The target is the regulatory protein RecX from Candidatus Amoebophilus.

Target sequence: MRSSETYLIAKQKLSDYCSYQERSKAEVLSKLQTYKNLSPAEVEQIIQELIAENFLNEKRYIAAFVHGKFSIKKWGKLKIHHVLTSKHIASQLIQQALSEIPDEVYQQTIQDLIQKKLATLKTPINAAIQKKVVNYLLQKGYEYELIRENLQAILQQEKL

Starting antibody Fv, with VH and VL each numbered sequentially: VH: EVQLQESGPGLAKPSQTLSLTCSVTGSSITKGFWNWIRKFPGNKLEYMGYIRSSGSTYYNPSLKSQISITRDTSKNHYYLQLNSVTTEDTATYYCARKNTVQPNFQVWGTGTTVTVSS VL: DIVLTQSPASLPVSLGQRATISCRASKSLDVDIFTLLHWYQQKPGQPPKPLIYLAKYLDSGVPARFSGSGSGTDFTLNIHPVEEEDAATYYCQHSLTDLKTFGGGTKLEIK

Co-folded model of the target and the binder:
Amino acid sequence: MRSSETYLIAKQKLSDYCSYQERSKAEVLSKLQTYKNLSPAEVEQIIQELIAENFLNEKRYIAAFVHGKFSIKKWGKLKIHHVLTSKHIASQLIQQALSEIPDEVYQQTIQDLIQKKLATLKTPINAAIQKKVVNYLLQKGYEYELIRENLQAILQQEKL
Amino acid sequence: EVQLQESGPGLAKPSQTLSLTCSVTGSSITKGFWNWIRKFPGNKLEYMGYIRSSGSTYYNPSLKSQISITRDTSKNHYYLQLNSVTTEDTATYYCARKNTVQPNFQVWGTGTTVTVSS
Amino acid sequence: DIVLTQSPASLPVSLGQRATISCRASKSLDVDIFTLLHWYQQKPGQPPKPLIYLAKYLDSGVPARFSGSGSGTDFTLNIHPVEEEDAATYYCQHSLTDLKTFGGGTKLEIK
Repeated sequence: MRSSETYLIAKQKLSDYCSYQERSKAEVLSKLQTYKNLSPAEVEQIIQELIAENFLNEKRYIAAFVHGKFSIKKWGKLKIHHVLTSKHIASQLIQQALSEIPDEVYQQTIQDLIQKKLATLKTPINAAIQKKVVNYLLQKGYEYELIRENLQAILQQEKL
Repeated sequence: EVQLQESGPGLAKPSQTLSLTCSVTGSSITKGFWNWIRKFPGNKLEYMGYIRSSGSTYYNPSLKSQISITRDTSKNHYYLQLNSVTTEDTATYYCARKNTVQPNFQVWGTGTTVTVSS
Repeated sequence: DIVLTQSPASLPVSLGQRATISCRASKSLDVDIFTLLHWYQQKPGQPPKPLIYLAKYLDSGVPARFSGSGSGTDFTLNIHPVEEEDAATYYCQHSLTDLKTFGGGTKLEIK
């Protein structure tokens, strides 16, 4: 038997929770578990209703996550993929979302990060400085091959 | 679904140039990293190099004087050329794809065995 | 160059037992929160098949009896319980640099 008052309160609270920002299914489940009078069947029913009413959408969550981490925090694809995998999101969905980042934008972001890091080091560019720049971008989750190619391109431009 | 298939001569003589083709279906070779790896008798694997979406290449330093990796985007093929082969180049040659999302080799061809003998 | 050393070279195991395969790297493969070490399974007459990426995550379609662990320079592949279809050679591989080196391989044999 549904605890109709608890059910309605939880449904409204979780609708508000999803309206504030995009949420993963795991986040919604965690919030629903704070309600003692909900059965597992009622929890699942609320989730299905949130999905049906478009409050909860996993692809939309992933897109918002990728935008926030790549466009704002400047994380590389490896780090974004790693963190979304730890949140139990299917690899195919992660790969689809990451593939929507245009290659030009991704390469330009790498170049911008390299140039900013070089500027903060304030020393002549030598092998030790290049290694520090490479390690910095590796830690942000960018691939070594792309870092090396963009660093080489920047170094050639600065010779001119 | 991405599929890769190697083709080559099966036999080569020392000092010849070895030429292999990787035929790719299900994805454009203008995206990702397109690699060559070989397996020697005795089961050791050696990474040879890549050509990537931009046309940029990387070669294993131990092979740099011998190796060339090229592509034909209209045929969706990429190629391995290995100059001046010796019996030490006898191996099964694989092509493999790495995308930009996961750092491992996701899709491999079936392999082609090349024996270099006089 | 980063050298990967696998042990043992040959591993006989009975069905249902645990198989443990070691890979040691000549330098740390850790970068921030992730580790750039991967495992492959290769059966006779087949190409290598991706098995585990980033030290611990299963590739698509890989059964849960496979697991990976380790960080820094020391890594382990575990298979438990071992099944008949697991007879194969297993390779570790790093992606820290352009030169993607492989371990020497471990041949798992069913007794």

Every structure and outcome here reflects a computer prediction of the interface, and none was measured in a laboratory.

The first mutant swapped V to A at position 101 of VH, in CDR-H3, where the valine lay against target H81, Q95 and L98. The result was a predicted gain in binding, and this mutant became the parent, the design on which further swaps were built. Alanine retained only the contact with target L98. A smaller side chain may have let the loop settle more comfortably, though the contacts alone did not explain the gain.

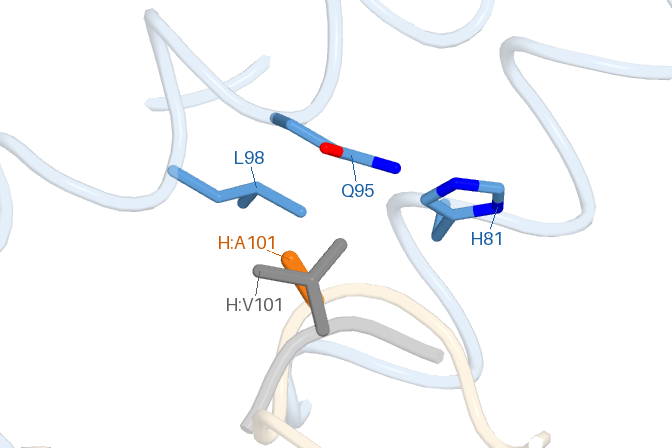
V to A at VH position 101 beside target H81, Q95 and L98, with the old side chain gray, the new one orange and target residues blue. These views use one predicted model apiece and draw its polar contacts as dashes; some don't hold up in repeat predictions, and the text doesn't count them.

In CDR-H2, VH R52 rested on target L146 and formed a salt bridge with target E149. Swapping R to S at position 52 was predicted to diminish binding, so the parent stayed. Serine hydrogen bonded to target E149 but no longer reached L146. The loss could have reflected either the missing charge or the missing bulk.

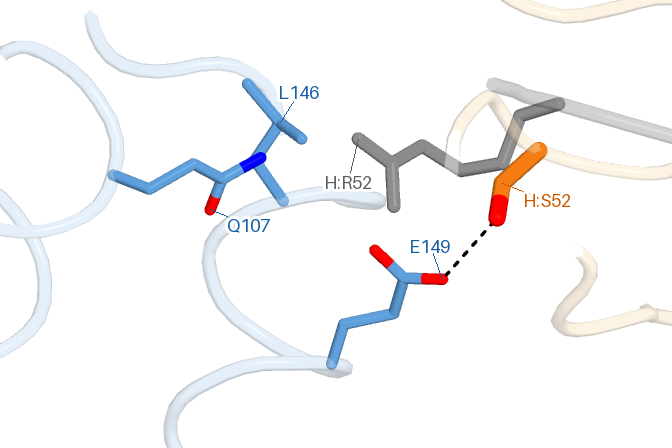
R to S at VH position 52, with target Q107, L146 and E149.

Next came D to L at position 98 of VL, in CDR-L3. The aspartate touched target Y144 and made a salt bridge with R148, while sitting near the like charge of target E145. A large predicted loss ruled the swap out. Leucine contacted the same neighbors, but the salt bridge disappeared, as did the hydrogen bond from VH Y50 to target R148. Holding that arginine apparently mattered more than relieving the repulsion.

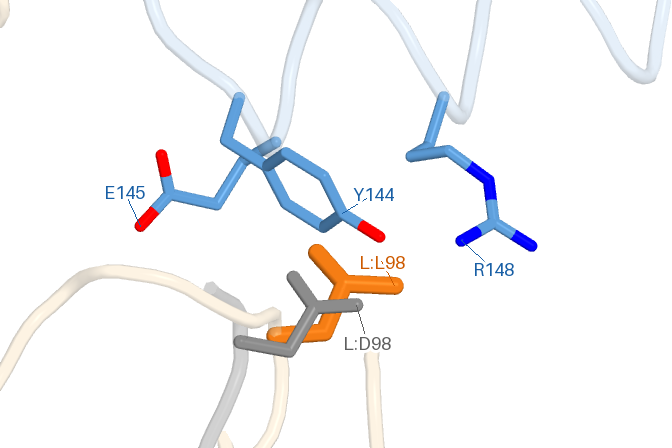
D to L at VL position 98, with target Y144, E145 and R148.

VH S54, in CDR-H2, only grazed target E149. With S to R at position 54, predicted binding was essentially unchanged, and the parent was retained. The arginine merely brushed target E104 and formed no salt bridge. Elsewhere, VL F34 gained contact with target L78 while VH F33 and R52 left target L146, shifts that may have offset each other.

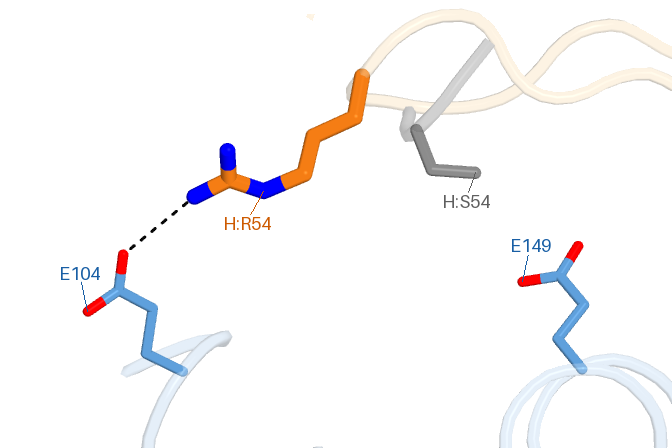
S to R at VH position 54, with target E104 and E149.

Another mutant carried V to W at position 31 of VL, where the CDR-L1 valine nestled against target L138 and Q139. It was predicted to diminish binding sharply and was dropped. No reliable placement on the target emerged, so new contacts could not be assigned. The broad indole ring was plausibly too large for a space that suited valine.

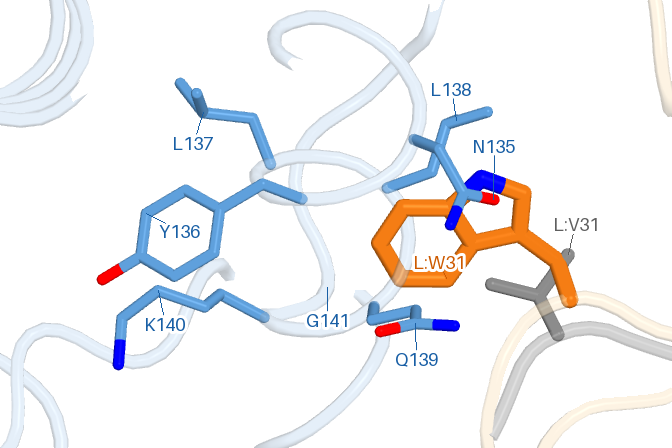
V to W at VL position 31, overlaid on the parent's pose, with target N135 through G141.

VL D98, the partner of target R148 and neighbor of Y144 and E145, was then changed from D to E at position 98. The predicted loss was large, and aspartate remained. Glutamate touched those target residues but, despite keeping the charge, made no salt bridge, and VH Y50 again lost its bond to target R148. Together with the leucine mutant, this suggested that the site needed a negative charge at just the reach of aspartate.

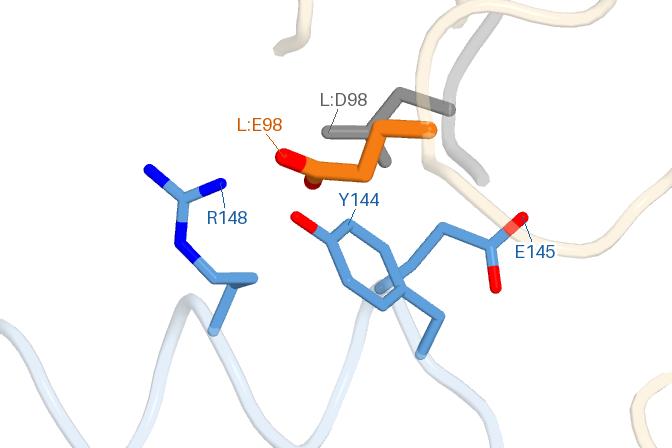
D to E at VL position 98, with target Y144, E145 and R148.

The swap of R to F at position 52 of VH replaced the arginine that lay on target L146 and paired with E149. It was predicted to boost binding and was carried forward alongside VH A101. The ring covered both target residues, VH F33 and Y50 now lay against target E149, and VH Y50 hydrogen bonded to it. The salt bridge was therefore dispensable, and serine had probably fared poorly because it was too small to cover this surface.

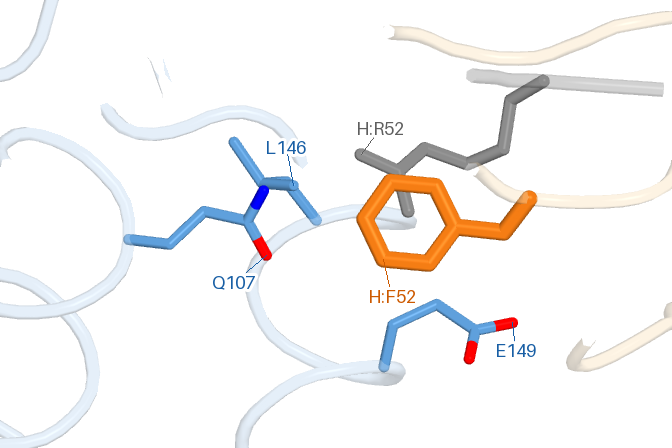
R to F at VH position 52, with target Q107, L146 and E149.

Next door, VH S53 made only glancing contact with target Q107. Changing S to N at position 53 brought a large predicted loss, and the swap was discarded. Asparagine engaged target Q107 no better, while VH F33 and Y50 lost their contacts with target E149. The larger side chain may have disturbed the shape of CDR-H2 and displaced its neighbors.

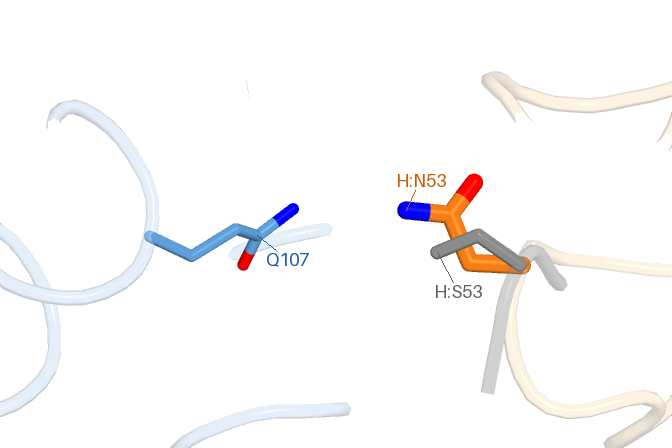
S to N at VH position 53, with target Q107.

Farther along that loop, S to T at position 56 of VH added a methyl group to a serine that hydrogen bonded to target E149. Predicted binding fell steeply, so serine stayed. Threonine kept the bond and pressed against target E149, which gained a bond from VH S54 but parted from VH F33 and Y50. The branched side chain likely crowded the glutamate out of a better arrangement.

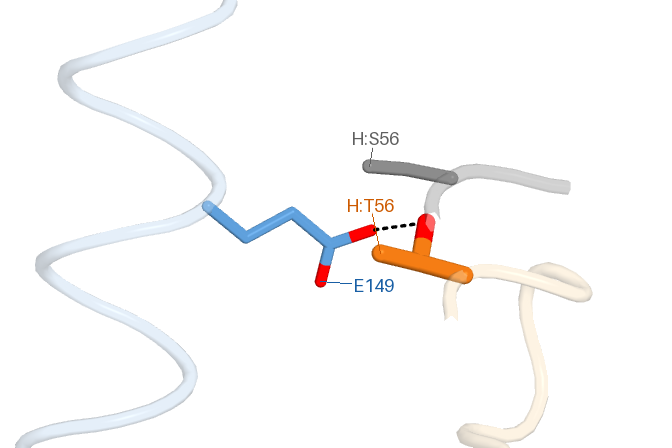
S to T at VH position 56, with target E149.

VL S60, in CDR-L2, had no consistent contact with the target. Swapping S to Y at position 60 left predicted binding about level and was not adopted. Tyrosine reached target Q92, but this extra contact, presumably at the rim of the interface, seemed to add little.

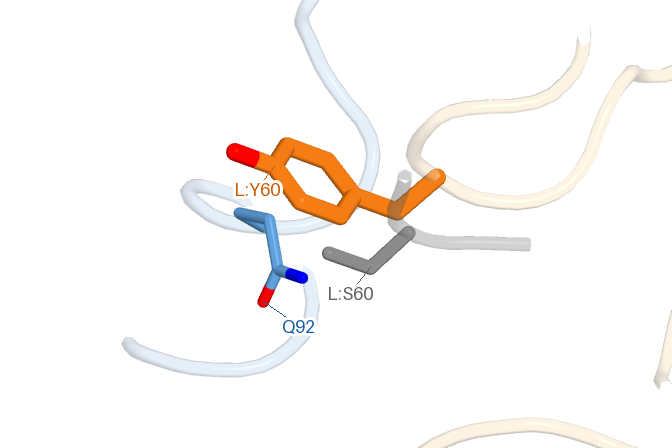
S to Y at VL position 60, with target Q92.

The following mutant had Y to L at position 50 of VH. This CDR-H2 tyrosine leaned on target E145 and E149 and hydrogen bonded to target R148 and E149. A large predicted loss kept the parent in place. Leucine only skimmed target E145, and nearby contacts also gave way, including VH F52 on target L146 and the bond from VH S56 to target E149. The ring and its hydroxyl probably helped organize this whole polar patch.

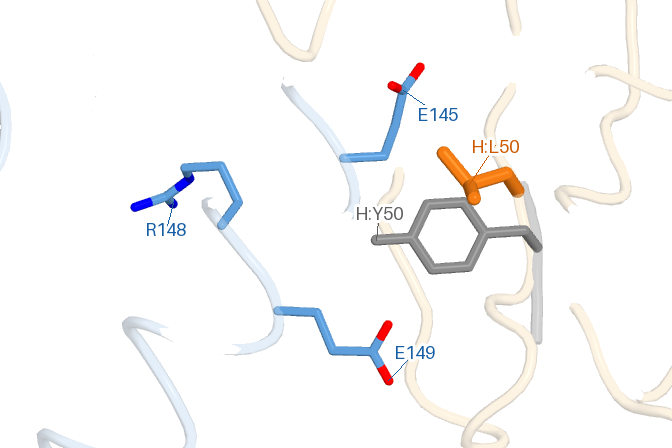
Y to L at VH position 50, with target E145, R148 and E149.

With S to I at position 56 of VH, a hydrocarbon side chain replaced the serine bonded to target E149. The swap was predicted to diminish binding greatly and was set aside. Isoleucine touched target E149 without a hydrogen bond, and that glutamate again traded VH F33 and Y50 for VH S54. Since threonine had done likewise while keeping a hydroxyl, branched bulk was the likelier common cause.

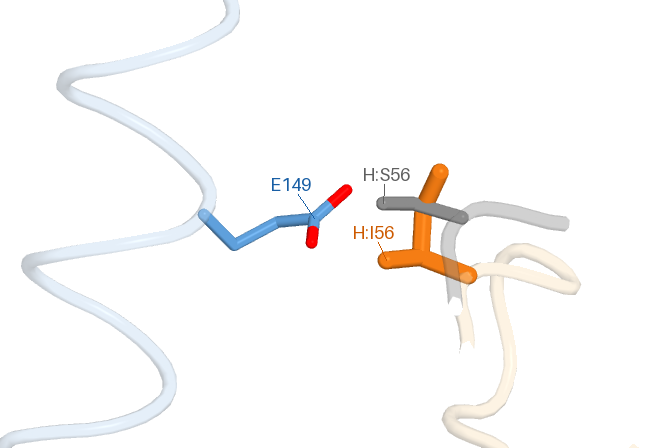
S to I at VH position 56, with target E149.

The adjacent VH T57 had only marginal contact with target E149. For T to K at position 57, the outcome was a predicted loss, and threonine was kept. Lysine found no lasting partner, while packing loosened between VH Y50 and target E149 and between VH T100 and target K77. The cost thus appeared to be indirect, and a positive charge near an acidic patch had not guaranteed a salt bridge.

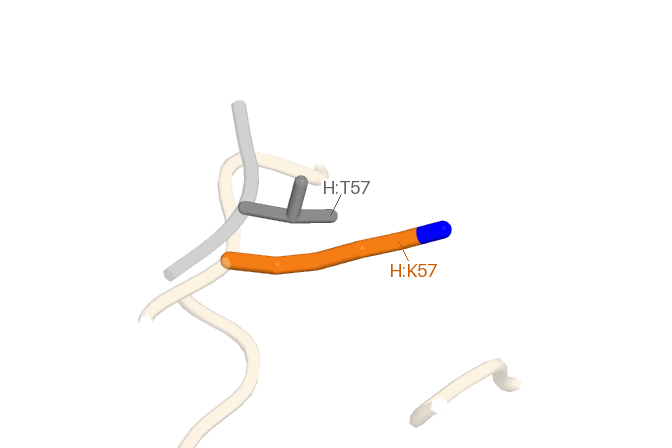
T to K at VH position 57, with no target residue near enough to be drawn.

In CDR-H3, VH T100 lay against target K77 and hydrogen bonded to it. The swap of T to N at position 100 made no appreciable difference to predicted binding, and the parent stood. Asparagine only brushed target K77, D103 and E143, while VH A101 picked up contact with target L98. Either the hydrogen bond was worth little or the neighboring contact compensated.

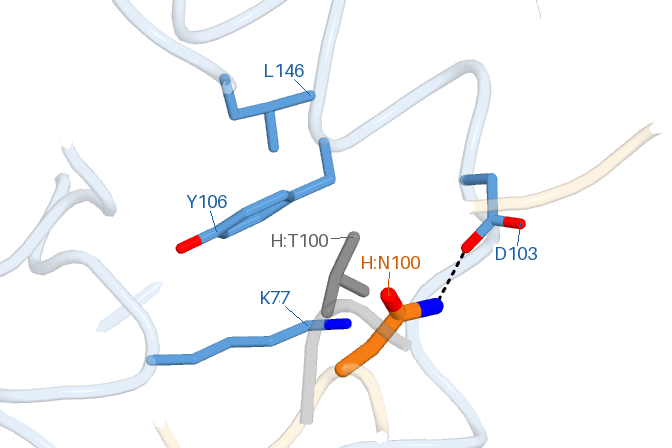
T to N at VH position 100, with target K77, D103, Y106 and L146.

Then came L to S at position 54 of VL, in CDR-L2. The leucine had touched target H82 in the starting design but had no stable contact in the current parent. The mutant showed a predicted loss and was not retained. Serine also had no steady partner, and contacts faded elsewhere, including the bond from VH T100 to target K77 and the packing of VH Q102 on target Q95. Leucine may have helped support CDR-H3.

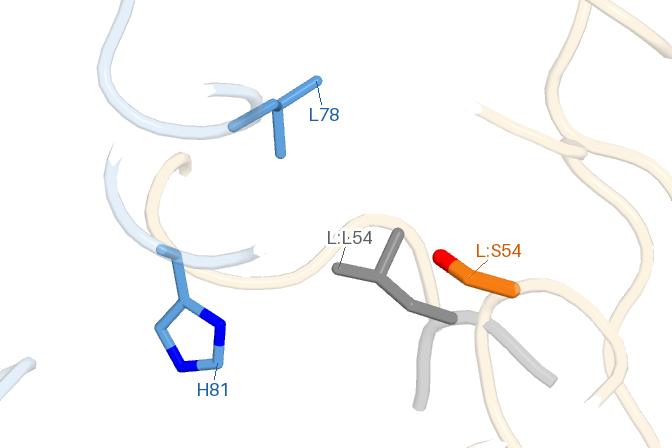
L to S at VL position 54, with target L78 and H81.

VH Q102, in CDR-H3, rested against target Q95 and hydrogen bonded to it. Swapping Q to H at position 102 was predicted to boost binding, and the mutant became the parent. Histidine preserved those contacts and added hydrogen bonds to target H81 and S91. VH P103 also met target H81, and VL Y53 met target T85. The rigid ring, able to donate and accept hydrogen bonds, probably held this polar cluster more steadily than flexible glutamine.

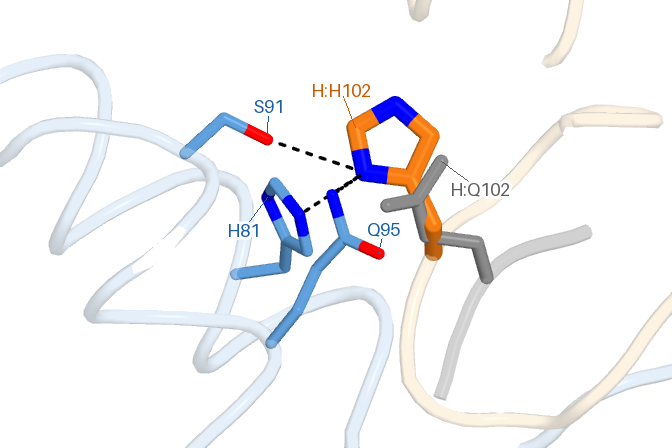
Q to H at VH position 102, with target H81, S91 and Q95.

That mutant was the best design overall, with a confidently modelled interface and a large predicted gain over the start. It combined three VH swaps: R to F at position 52, V to A at position 101 and Q to H at position 102.

Final sequence: VH: EVQLQESGPGLAKPSQTLSLTCSVTGSSITKGFWNWIRKFPGNKLEYMGYIFSSGSTYYNPSLKSQISITRDTSKNHYYLQLNSVTTEDTATYYCARKNTAHPNFQVWGTGTTVTVSS VL: DIVLTQSPASLPVSLGQRATISCRASKSLDVDIFTLLHWYQQKPGQPPKPLIYLAKYLDSGVPARFSGSGSGTDFTLNIHPVEEEDAATYYCQHSLTDLKTFGGGTKLEIK

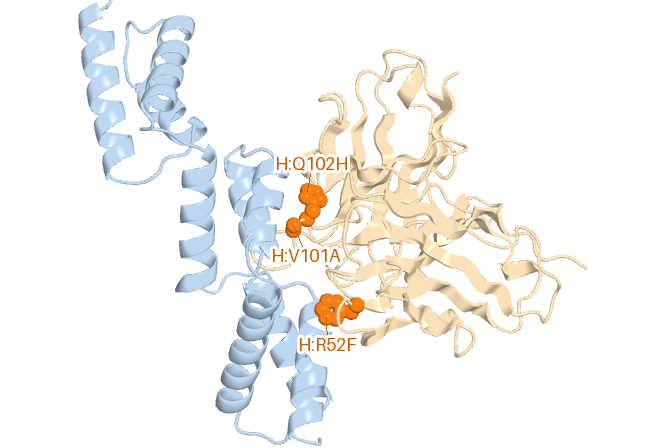
The final complex, with the target pale blue, the binder pale orange and side chains that differ from the start as orange spheres.

Along the target helix bearing E145, L146, R148 and E149, the predictions favored aromatic cover combined with precisely placed polar groups. That meant phenylalanine at VH 52 beside VH F33, tyrosine at VH 50, a small serine at VH 56, and aspartate at VL 98 to pair with target R148. VH K98 and VL K100 formed salt bridges with target E145, though neither was varied.

Around target H81, S91 and Q95, the predictions favored a small side chain at VH 101 and a hydrogen-bonding histidine at VH 102. In CDR-L1 they preferred compact valine at VL 31 against target L138 and Q139, while the untested VL D32, I33 and F34 engaged the patch around target K79 and H82.

The predictions argued against branched bulk at VH 56, a very large ring at VL 31, a longer or uncharged residue at VL 98, and smaller replacements for the rings at VH 50 and 52. They also favored leaving VH S53, VH T57 and VL L54 alone, since swaps there unsettled contacts elsewhere even though those residues had little hold on the target in their parents.